User: What chemical problem does this site on acylphosphatase pose for an antibody?

Reply: Its helices, strands and loops mix charges of both signs with polar and aromatic groups. A binder has to cover the hydrophobic parts while replacing the hydrogen bonds that the rest make with water. All structures and outcomes here are computed, not measured, with each substitution's effect inferred from how a model rates the interface.

User: The target sequence is MATSERVCRHLSIHGRVQGVWYRESMRQFAESRAITGWVRNRMDGSVEAMVQGAPEAVEAIIRWAHRGPEAAQVDRVDVSAGDGDFPTFEKRTTG

The starting antibody Fv is VH: QVQLVQSGGGVVQPRRSLRLSCAASGFTSKFSQMHWVRQAPGKGLEWVAVITQKLKYKYYADSVKGRFTVSRDNSKNTLYLQMNSLRAEDTSVYYCARVAPKLDEPLPNGTMFDTWGQGTLVTVSS VL: QPVLTQPPSASGSPGQRVTISCSGSSSNIGVNFVNWYQQLPGTAPKLLIYSNDKRASGVPDRFSGSKSGTSASLAISGLQSEDEAVYYCAADDDDSDEPGVFGGGTKLTVL

Predicted complex (target, then binder):
Amino acid sequence: MATSERVCRHLSIHGRVQGVWYRESMRQFAESRAITGWVRNRMDGSVEAMVQGAPEAVEAIIRWAHRGPEAAQVDRVDVSAGDGDFPTFEKRTTG
Amino acid sequence: QVQLVQSGGGVVQPRRSLRLSCAASGFTSKFSQMHWVRQAPGKGLEWVAVITQKLKYKYYADSVKGRFTVSRDNSKNTLYLQMNSLRAEDTSVYYCARVAPKLDEPLPNGTMFDTWGQGTLVTVSS
Amino acid sequence: QPVLTQPPSASGSPGQRVTISCSGSSSNIGVNFVNWYQQLPGTAPKLLIYSNDKRASGVPDRFSGSKSGTSASLAISGLQSEDEAVYYCAADDDDSDEPGVFGGGTKLTVL
């Protein structure tokens, strides 16, 4: 039974975002807010993520994504509708 | 002068715990990214853990994740590595190391260890 | 296979020039700075070269670093007996999120 709405968003994250613990920091944030989905590095130097959870939690991780961990320099986060049903939040291999 | 002085090593049995200390002087460690790096006897250097300066993020190598915890006591200017569930393969000299502070503001990109502790031997023997 | 590959050993006579290679990939050396560390016998590592080609404070001019593509090189000219040590290259690896991934080390012997 869905007692609260859940949303899913796709993020494309650009800047100096690889090699700065962006993925692990996102995973730690996601776990603290019951967010599921995944995150990976892309071959073009960007980070890609799918984030799913309560609307306010998803908004919070998107706000966090614009800042990132302290070593990151995030230039842009492109947010679009996501899809899928994810039981956990995982780090995926580069693709 | 900038120094890192280590203590807390020794011989322990497998599945036991040990805490390493790394006392900083000549700088305030909470404003620096601080790491642990280890070296098994006759082997190369292996990164272990970091605690970041500003947001206190903590990151670990997969080989120690869930077993080791890095922490910092700002009142003592001291970095710690708590090692639980020790295994024989954790036998190493453990070094603490500081990442150099930002010298050129725009792009301090990359991990540069400018200061190392003297090393502390941990032996896990059965 | 190690992420950064170094020859396990190198040698030279006093006064000669020796180079030590470090081979990586597009996820580390290709996009990140390379540092070099010197580890004298029984001591902690010490920063030698940073940001590919810059000498740390107190490092003599005879040490130099360079980077091309996904490879880096440490050169030691005018080799001296005190240069006998293990030399490690290191770079961050964007794929593993591991900072300062070290090469396997090169033991330099001065003959």
């Amino acid at each position: 039974m869905a007692t609260s709405e859940r949303v899913c968003r796709h993020l494309s994250i650009h800047g100096r975002v690889q090699g700065v613990w962006y993925r692990e920091s996102m995973r730690q944030f996601a776990e603290s807010r019951a967010i599921t989905g995944w995150v990976r590095n892309r071959m073009d130097g960007s980070v890609e993520a799918m984030v799913q959870g309560a609307p306010e939690a998803v908004e919070a991780i998107i706000r966090w994504a614009h800042r990132g961990p302290e070593a990151a320099q995030v230039d842009r986060v492109d947010v679009s509708a996501g899809d899928g049903d994810f039981p956990t939040f995982e780090k995926r291999t580069t693709g | 002068q900038v120094q890192l002085v280590q203590s807390g090593g020794g011989v322990v049995q497998p599945r036991r715990s040990l805490r390493l200390s790394c006392a900083a002087s000549g700088f305030t460690s909470k404003f620096s990214q601080m790491h642990w790096v280890r070296q098994a006897p006759g082997k190369g250097l292996e990164w272990v853990a970091v605690i970041t300066q500003k947001l206190k993020y903590k990151y670990y190598a997969d080989s120690v994740k869930g077993r080791f915890t890095v922490s910092r006591d700002n009142s003592k200017n001291t970095l710690y590595l708590q090692m639980n569930s020790l295994r024989a393969e954790d036998t190493s000299v453990y070094y603490c190391a500081r990442v150099a502070p930002k010298l050129d503001e725009p792009l301090p990109n990359g991990t540069m260890f400018d200061t190392w502790g003297q090393g502390t031997l941990v032996t896990v023997s059965s | 296979q190690p992420v950064l590959t170094q020859p396990p050993s190198a040698s030279g006579s006093p006064g000669q020039r020796v180079t030590i290679s470090c081979s990586g990939s597009s996820s580390n050396i290709g996009v990140n700075f390379v540092n070099w560390y010197q580890q004298l016998p029984g001591t902690a590592p010490k920063l030698l070269i940073y940001s590919n080609d810059k000498r740390a404070s107190g490092v003599p001019d005879r040490f130099s670093g360079s980077k091309s593509g996904t490879s880096a090189s440490l050169a030691i000219s005018g080799l001296q007996s005190e240069d006998e040590a293990v030399y490690y290259c290191a770079a961050d690896d964007d794929d593993s999120d591991e900072p300062g991934v070290f090469g396997g080390g090169t033991k330099l012997t001065v003959l």

Numbering is sequential along each chain. Each round is compared with the reference, the best design so far. What does heavy-chain Gly110 to Pro do?

Reply: The starting design has no reliable pose, so this CDR-H3 glycine has no known contacts. The variant is predicted to bind worse. Proline restricts the backbone, but no clear binding mode emerges to explain the result.

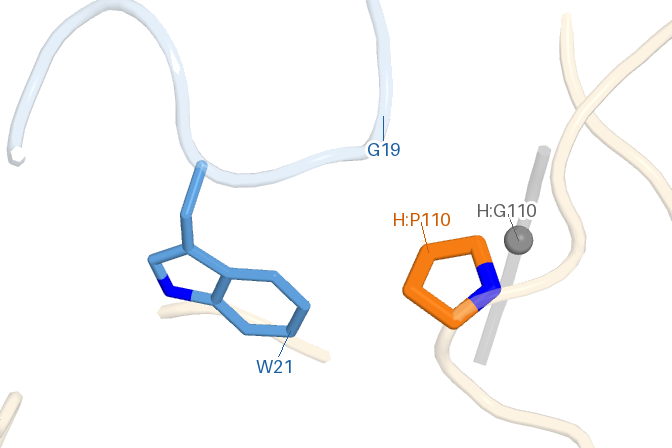
Heavy-chain Gly110 to Pro is overlaid near target Gly19 and Trp21, with the old residue gray, the new one orange and the target blue. Each close-up shows one of several predicted models, with close polar atoms joined by dashes; the description keeps to bonds found in a majority of the models.

User: What about heavy-chain Pro108 to Leu, with light-chain Phe33 to Trp and Pro99 to Gly?

Reply: These lie in CDR-H3, CDR-L1 and CDR-L3, with no established partners. Predicted binding is weaker. The pose stays uncertain, and the three effects cannot be separated.

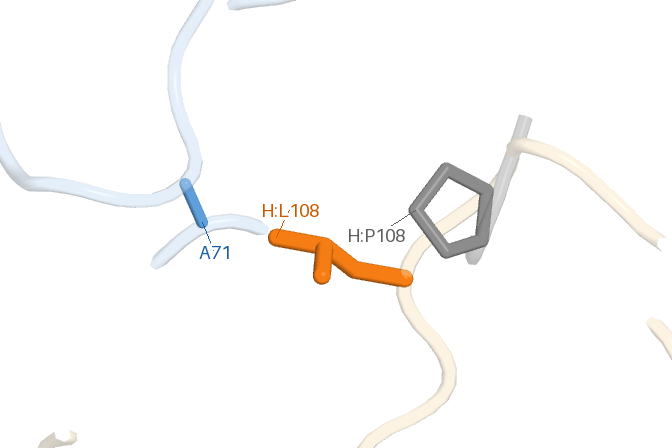
Heavy-chain Pro108 to Leu is overlaid near target Ala71.

User: And light-chain Asp95 to Thr?

Reply: Asp95 sits in an acidic stretch of CDR-L3, its contacts unknown. The predicted effect is negative. A charge is removed, but the placement is too doubtful to say why that matters.

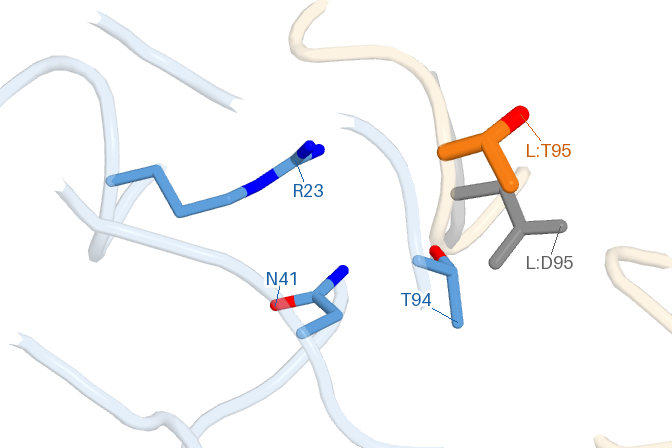
Light-chain Asp95 to Thr is shown with target Arg23, Asn41 and Thr94.

User: Suppose light-chain Asp95 goes to Ser, with heavy-chain Leu107 to Tyr and Asn109 to Trp?

Reply: Neither the aspartate nor the two CDR-H3 residues can be placed against the target. This variant is inferior by the score, and its added aromatic rings find no dependable contacts.

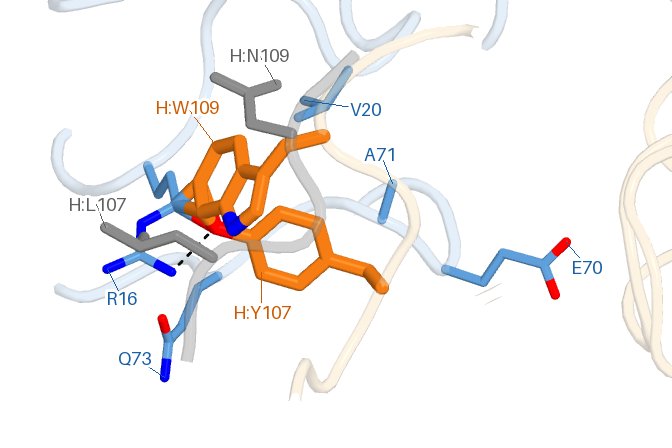
Heavy-chain Leu107 to Tyr and Asn109 to Trp are overlaid near target Arg16, Val20, Glu70, Ala71 and Gln73.

User: How does heavy-chain Tyr59 to Ile fare?

Reply: This CDR-H2 tyrosine has no defined partner at this stage. The variant is predicted to bind more weakly. Its pose is unresolved, though the loss of the ring or hydroxyl may matter.

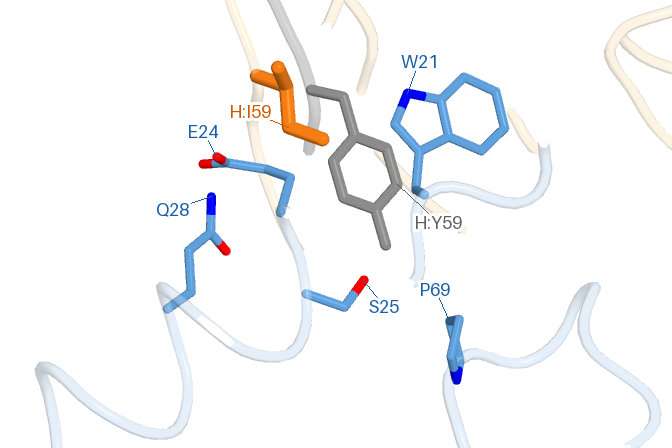
Heavy-chain Tyr59 to Ile is shown with target Trp21, Glu24, Ser25, Gln28 and Pro69.

User: And light-chain Pro99 to Gln?

Reply: What this CDR-L3 proline touches is unknown. Predicted binding is about the same, and the pose remains unsettled, so the reference stands.

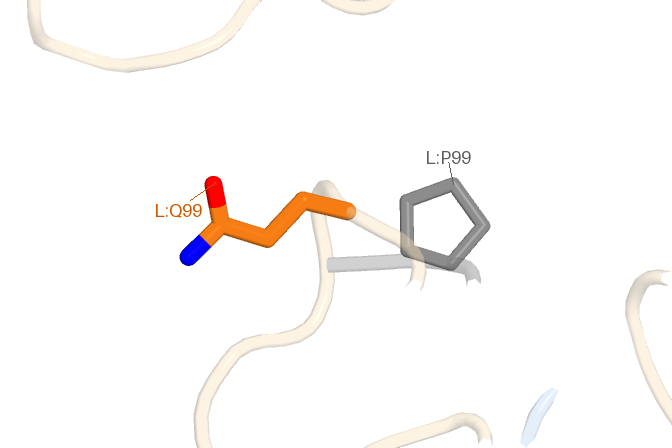
Light-chain Pro99 to Gln is overlaid, with no target residue close enough to draw.

User: What about heavy-chain Tyr59 to Trp?

Reply: The reference still offers no trustworthy contacts for the tyrosine. Tryptophan is predicted to bind worse, again without a firm pose. Aromatic character alone seems insufficient here.

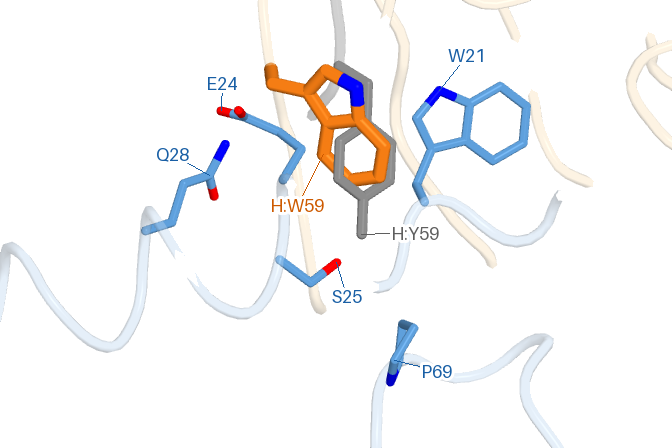
Heavy-chain Tyr59 to Trp is shown with target Trp21, Glu24, Ser25, Gln28 and Pro69.

User: What happens with heavy-chain Gly110 to Pro, plus light-chain Asp94 to Asn and Pro99 to Gly?

Reply: None of the three starts with assignable contacts. Together they are predicted to bind better, and this becomes the reference. A credible pose appears, with light-chain Asn94 against target Gln18 and its backbone hydrogen-bonded to target Arg23 and Asn41. Light-chain Gly99 grazes target Trp21, while heavy-chain Pro110 makes no consistent contact. Lower charge and altered loop flexibility may help CDR-L3 settle, but this round cannot credit any single substitution.

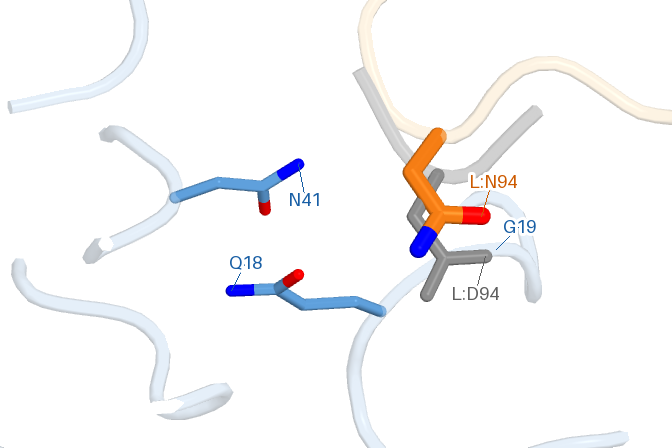
Light-chain Asp94 to Asn is shown with target Gln18, Gly19 and Asn41.

User: What about heavy-chain Gln53 to Ser, Leu55 to Glu and Pro108 to Ile?

Reply: In CDR-H2, Gln53 makes a backbone hydrogen bond to target Glu70, which Leu55 just brushes. Pro108 rests on target Arg16. The predicted effect is negative, and the pose becomes uncertain again. The new glutamate might repel target Glu70, although the substitutions are confounded.

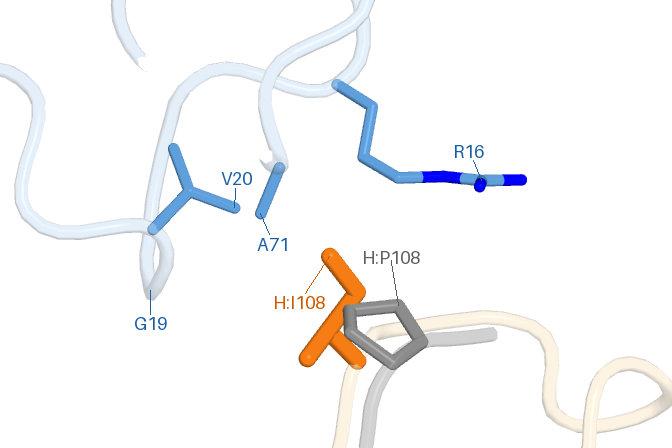
Heavy-chain Pro108 to Ile is shown with target Arg16, Gly19, Val20 and Ala71.

User: And light-chain Asp92 to Thr?

Reply: This CDR-L3 aspartate makes only glancing contact with target Gly19. Threonine is predicted to bind more tightly and is carried forward. It fits against that glycine, while heavy-chain Tyr59 loses its packing on target Ser25. A small neutral side chain probably suits this loop position, where glycine offers no charge to compensate an aspartate.

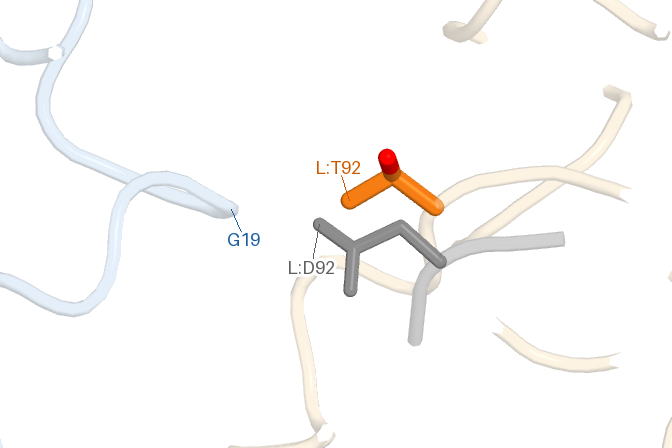
Light-chain Asp92 to Thr is shown with target Gly19.

User: How about heavy-chain Tyr59 to Ser, with light-chain Asn94 to Tyr and Asp97 to Glu?

Reply: Tyr59 lies against target Trp21 and Glu24 and hydrogen-bonds to Ser25. Asn94 contacts target Gln18 and Gly19, with backbone bonds to Arg23 and Asn41. Asp97, in CDR-L3, forms salt bridges with target Arg23 and Lys91 and a backbone bond to Trp21, though it sits near the like-charged Glu24.

Predicted binding is far weaker, and the pose can no longer be trusted. Disturbing three well-connected residues at once is probably too much, but their shares are unknown.

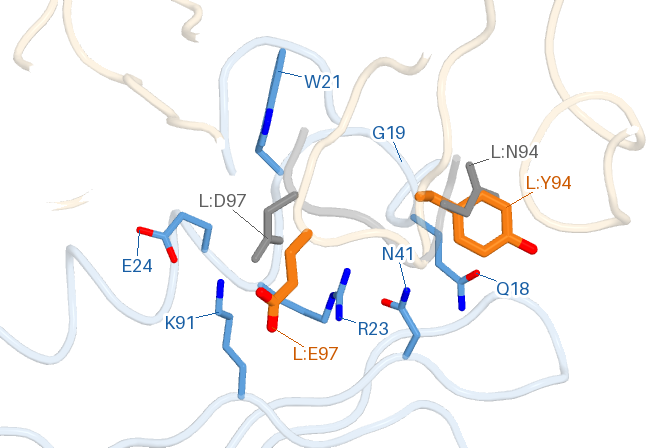
Light-chain Asn94 to Tyr and Asp97 to Glu are laid onto the earlier pose, near target Gln18, Gly19, Trp21, Arg23, Glu24, Asn41 and Lys91.

User: What does light-chain Gly99 to Met do?

Reply: The glycine only skims target Trp21. The variant is predicted to bind much worse. Methionine does pack on the tryptophan, but light-chain Asp97 loses its backbone bond to it, along with its proximity to target Glu24. The added bulk or reduced backbone freedom may displace the loop, costing more than the new contact gains.

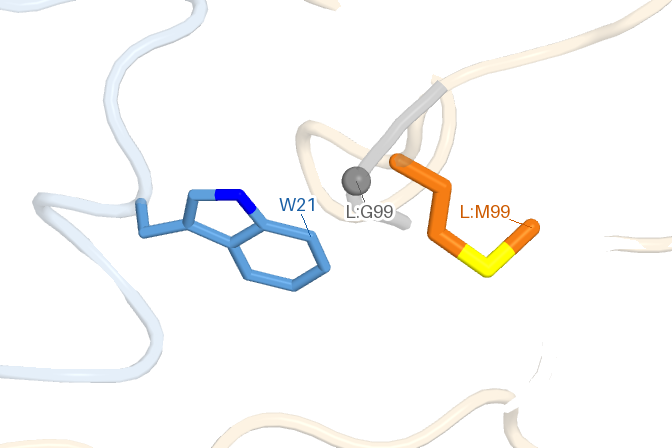
Light-chain Gly99 to Met is overlaid beside target Trp21.

User: And heavy-chain Gln33 to Phe?

Reply: This CDR-H1 glutamine rests against target Trp21. Phenylalanine is superior by the score and joins the reference. It keeps that contact and also reaches target Glu70 and Ala71. The ring probably fills a largely nonpolar space between the two target loops better than an amide can.

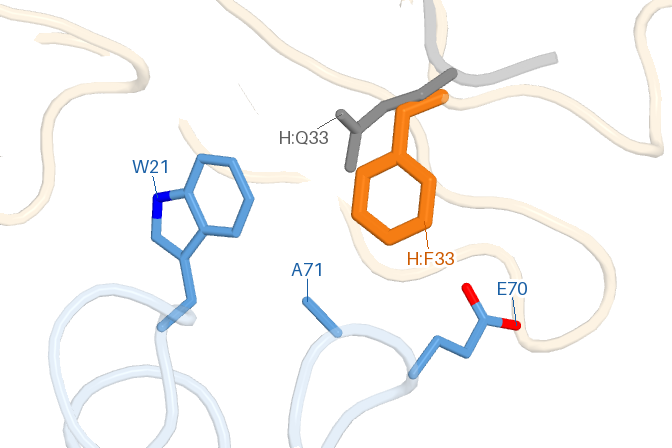
Heavy-chain Gln33 to Phe is shown with target Trp21, Glu70 and Ala71.

User: What about heavy-chain Tyr59 to Leu?

Reply: The tyrosine still packs against target Trp21 and Glu24 and bonds to Ser25. The predicted effect is strongly negative. Leucine keeps the packing but loses the hydrogen bond, and light-chain Asp97 loses its backbone bond to target Trp21.

Contacts do appear elsewhere: heavy-chain Tyr57 meets target Gln28, heavy-chain Pro110 meets target Trp21, and light-chain Thr92 bonds to the backbone of target Gly19. Apparently they do not compensate. Given the earlier Ile and Trp variants, the position seems to need tyrosine's particular shape and hydroxyl.

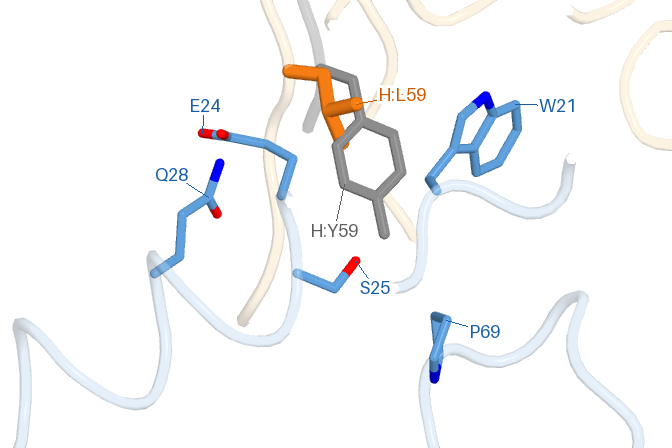
Heavy-chain Tyr59 to Leu is shown with target Trp21, Glu24, Ser25, Gln28 and Pro69.

User: And heavy-chain Gln53 to Ser on its own?

Reply: The glutamine bonds to target Glu70 through its backbone. Predicted binding is stronger, so serine is kept. It retains that bond and adds one from its hydroxyl, which seems well placed for the carboxylate. Heavy-chain framework Lys65 also comes near target Lys91, a like-charge pairing that appears tolerable. The earlier setback involving this serine probably came from its companion substitutions, though the reference has since changed.

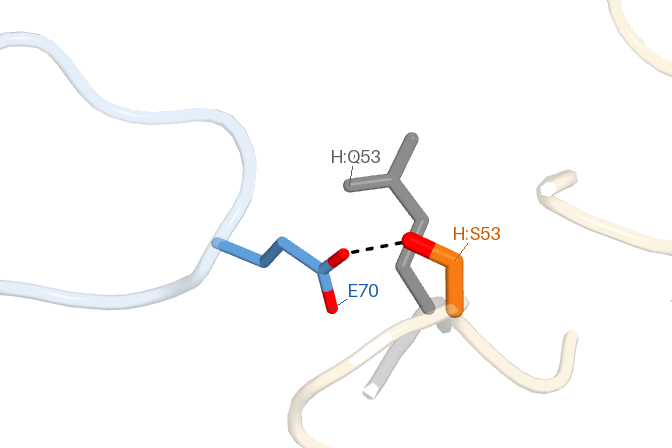
Heavy-chain Gln53 to Ser is shown with target Glu70.

User: What if light-chain Asn94 returns to Asp?

Reply: The asparagine now hydrogen-bonds to target Gln18, besides packing on Gln18 and Gly19 and making backbone bonds to Arg23 and Asn41. The reversion is predicted to bind more weakly. Aspartate keeps the packing and backbone bonds but loses the bond to Gln18, and heavy-chain Tyr57 loses its packing on target Ser25. This isolates a benefit of asparagine, probably because its neutral amide can donate a hydrogen bond.

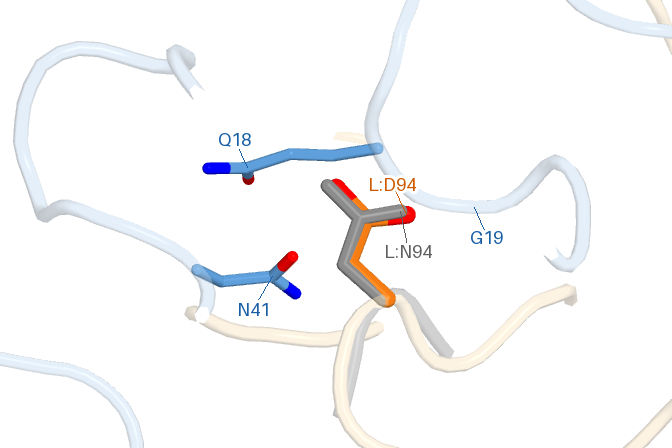
Light-chain Asn94 to Asp is shown with target Gln18, Gly19 and Asn41.

User: And heavy-chain Leu107 to Phe?

Reply: The leucine makes only marginal contact with target Arg16. Predicted binding is essentially unchanged, so the reference stays. Phenylalanine touches the arginine just as lightly, suggesting a peripheral position.

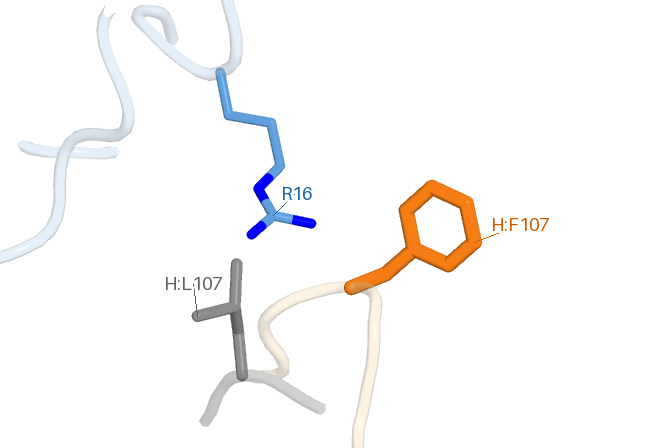
Heavy-chain Leu107 to Phe is overlaid near target Arg16.

User: Which design comes out best?

Reply: It carries heavy-chain Phe33, Ser53 and Pro110 with light-chain Thr92, Asn94 and Gly99. It is predicted to bind far better than the start, with a confidently modelled interface.

Its sequence is VH: QVQLVQSGGGVVQPRRSLRLSCAASGFTSKFSFMHWVRQAPGKGLEWVAVITSKLKYKYYADSVKGRFTVSRDNSKNTLYLQMNSLRAEDTSVYYCARVAPKLDEPLPNPTMFDTWGQGTLVTVSS VL: QPVLTQPPSASGSPGQRVTISCSGSSSNIGVNFVNWYQQLPGTAPKLLIYSNDKRASGVPDRFSGSKSGTSASLAISGLQSEDEAVYYCAATDNDSDEGGVFGGGTKLTVL

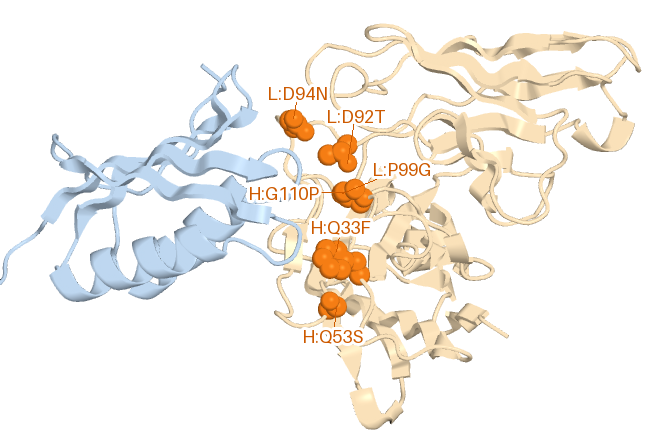
The final complex shows the target in pale blue, the binder in pale orange and the side chains that differ from the start as orange spheres.

User: So what does this target want from a binder?

Reply: The predictions favor hydrophobic cover for target Trp21, supplied by heavy-chain Phe33, Val50 and Tyr59. Target Glu70 wants hydrogen-bond donors: the hydroxyls of heavy-chain Thr52 and Ser53, and the backbone from Ser53 to Leu55. Tyrosines suit the helical surface, with heavy-chain Tyr59 bonding to target Ser25 and heavy-chain Tyr57 to target Trp64.

On the light chain, they favor small, neutral Thr92 and amide-bearing Asn94 beside target Gln18 and Gly19. Acidic residues remain useful where they have partners, as light-chain Asp97 has in target Lys91 and light-chain Asp95 in target Thr94.

They disfavor aspartate at light-chain positions 92 and 94, methionine in place of light-chain Gly99, and every tested replacement of heavy-chain Tyr59. Extra packing appears to be a poor trade when it costs the hydrogen bonds that position the loops.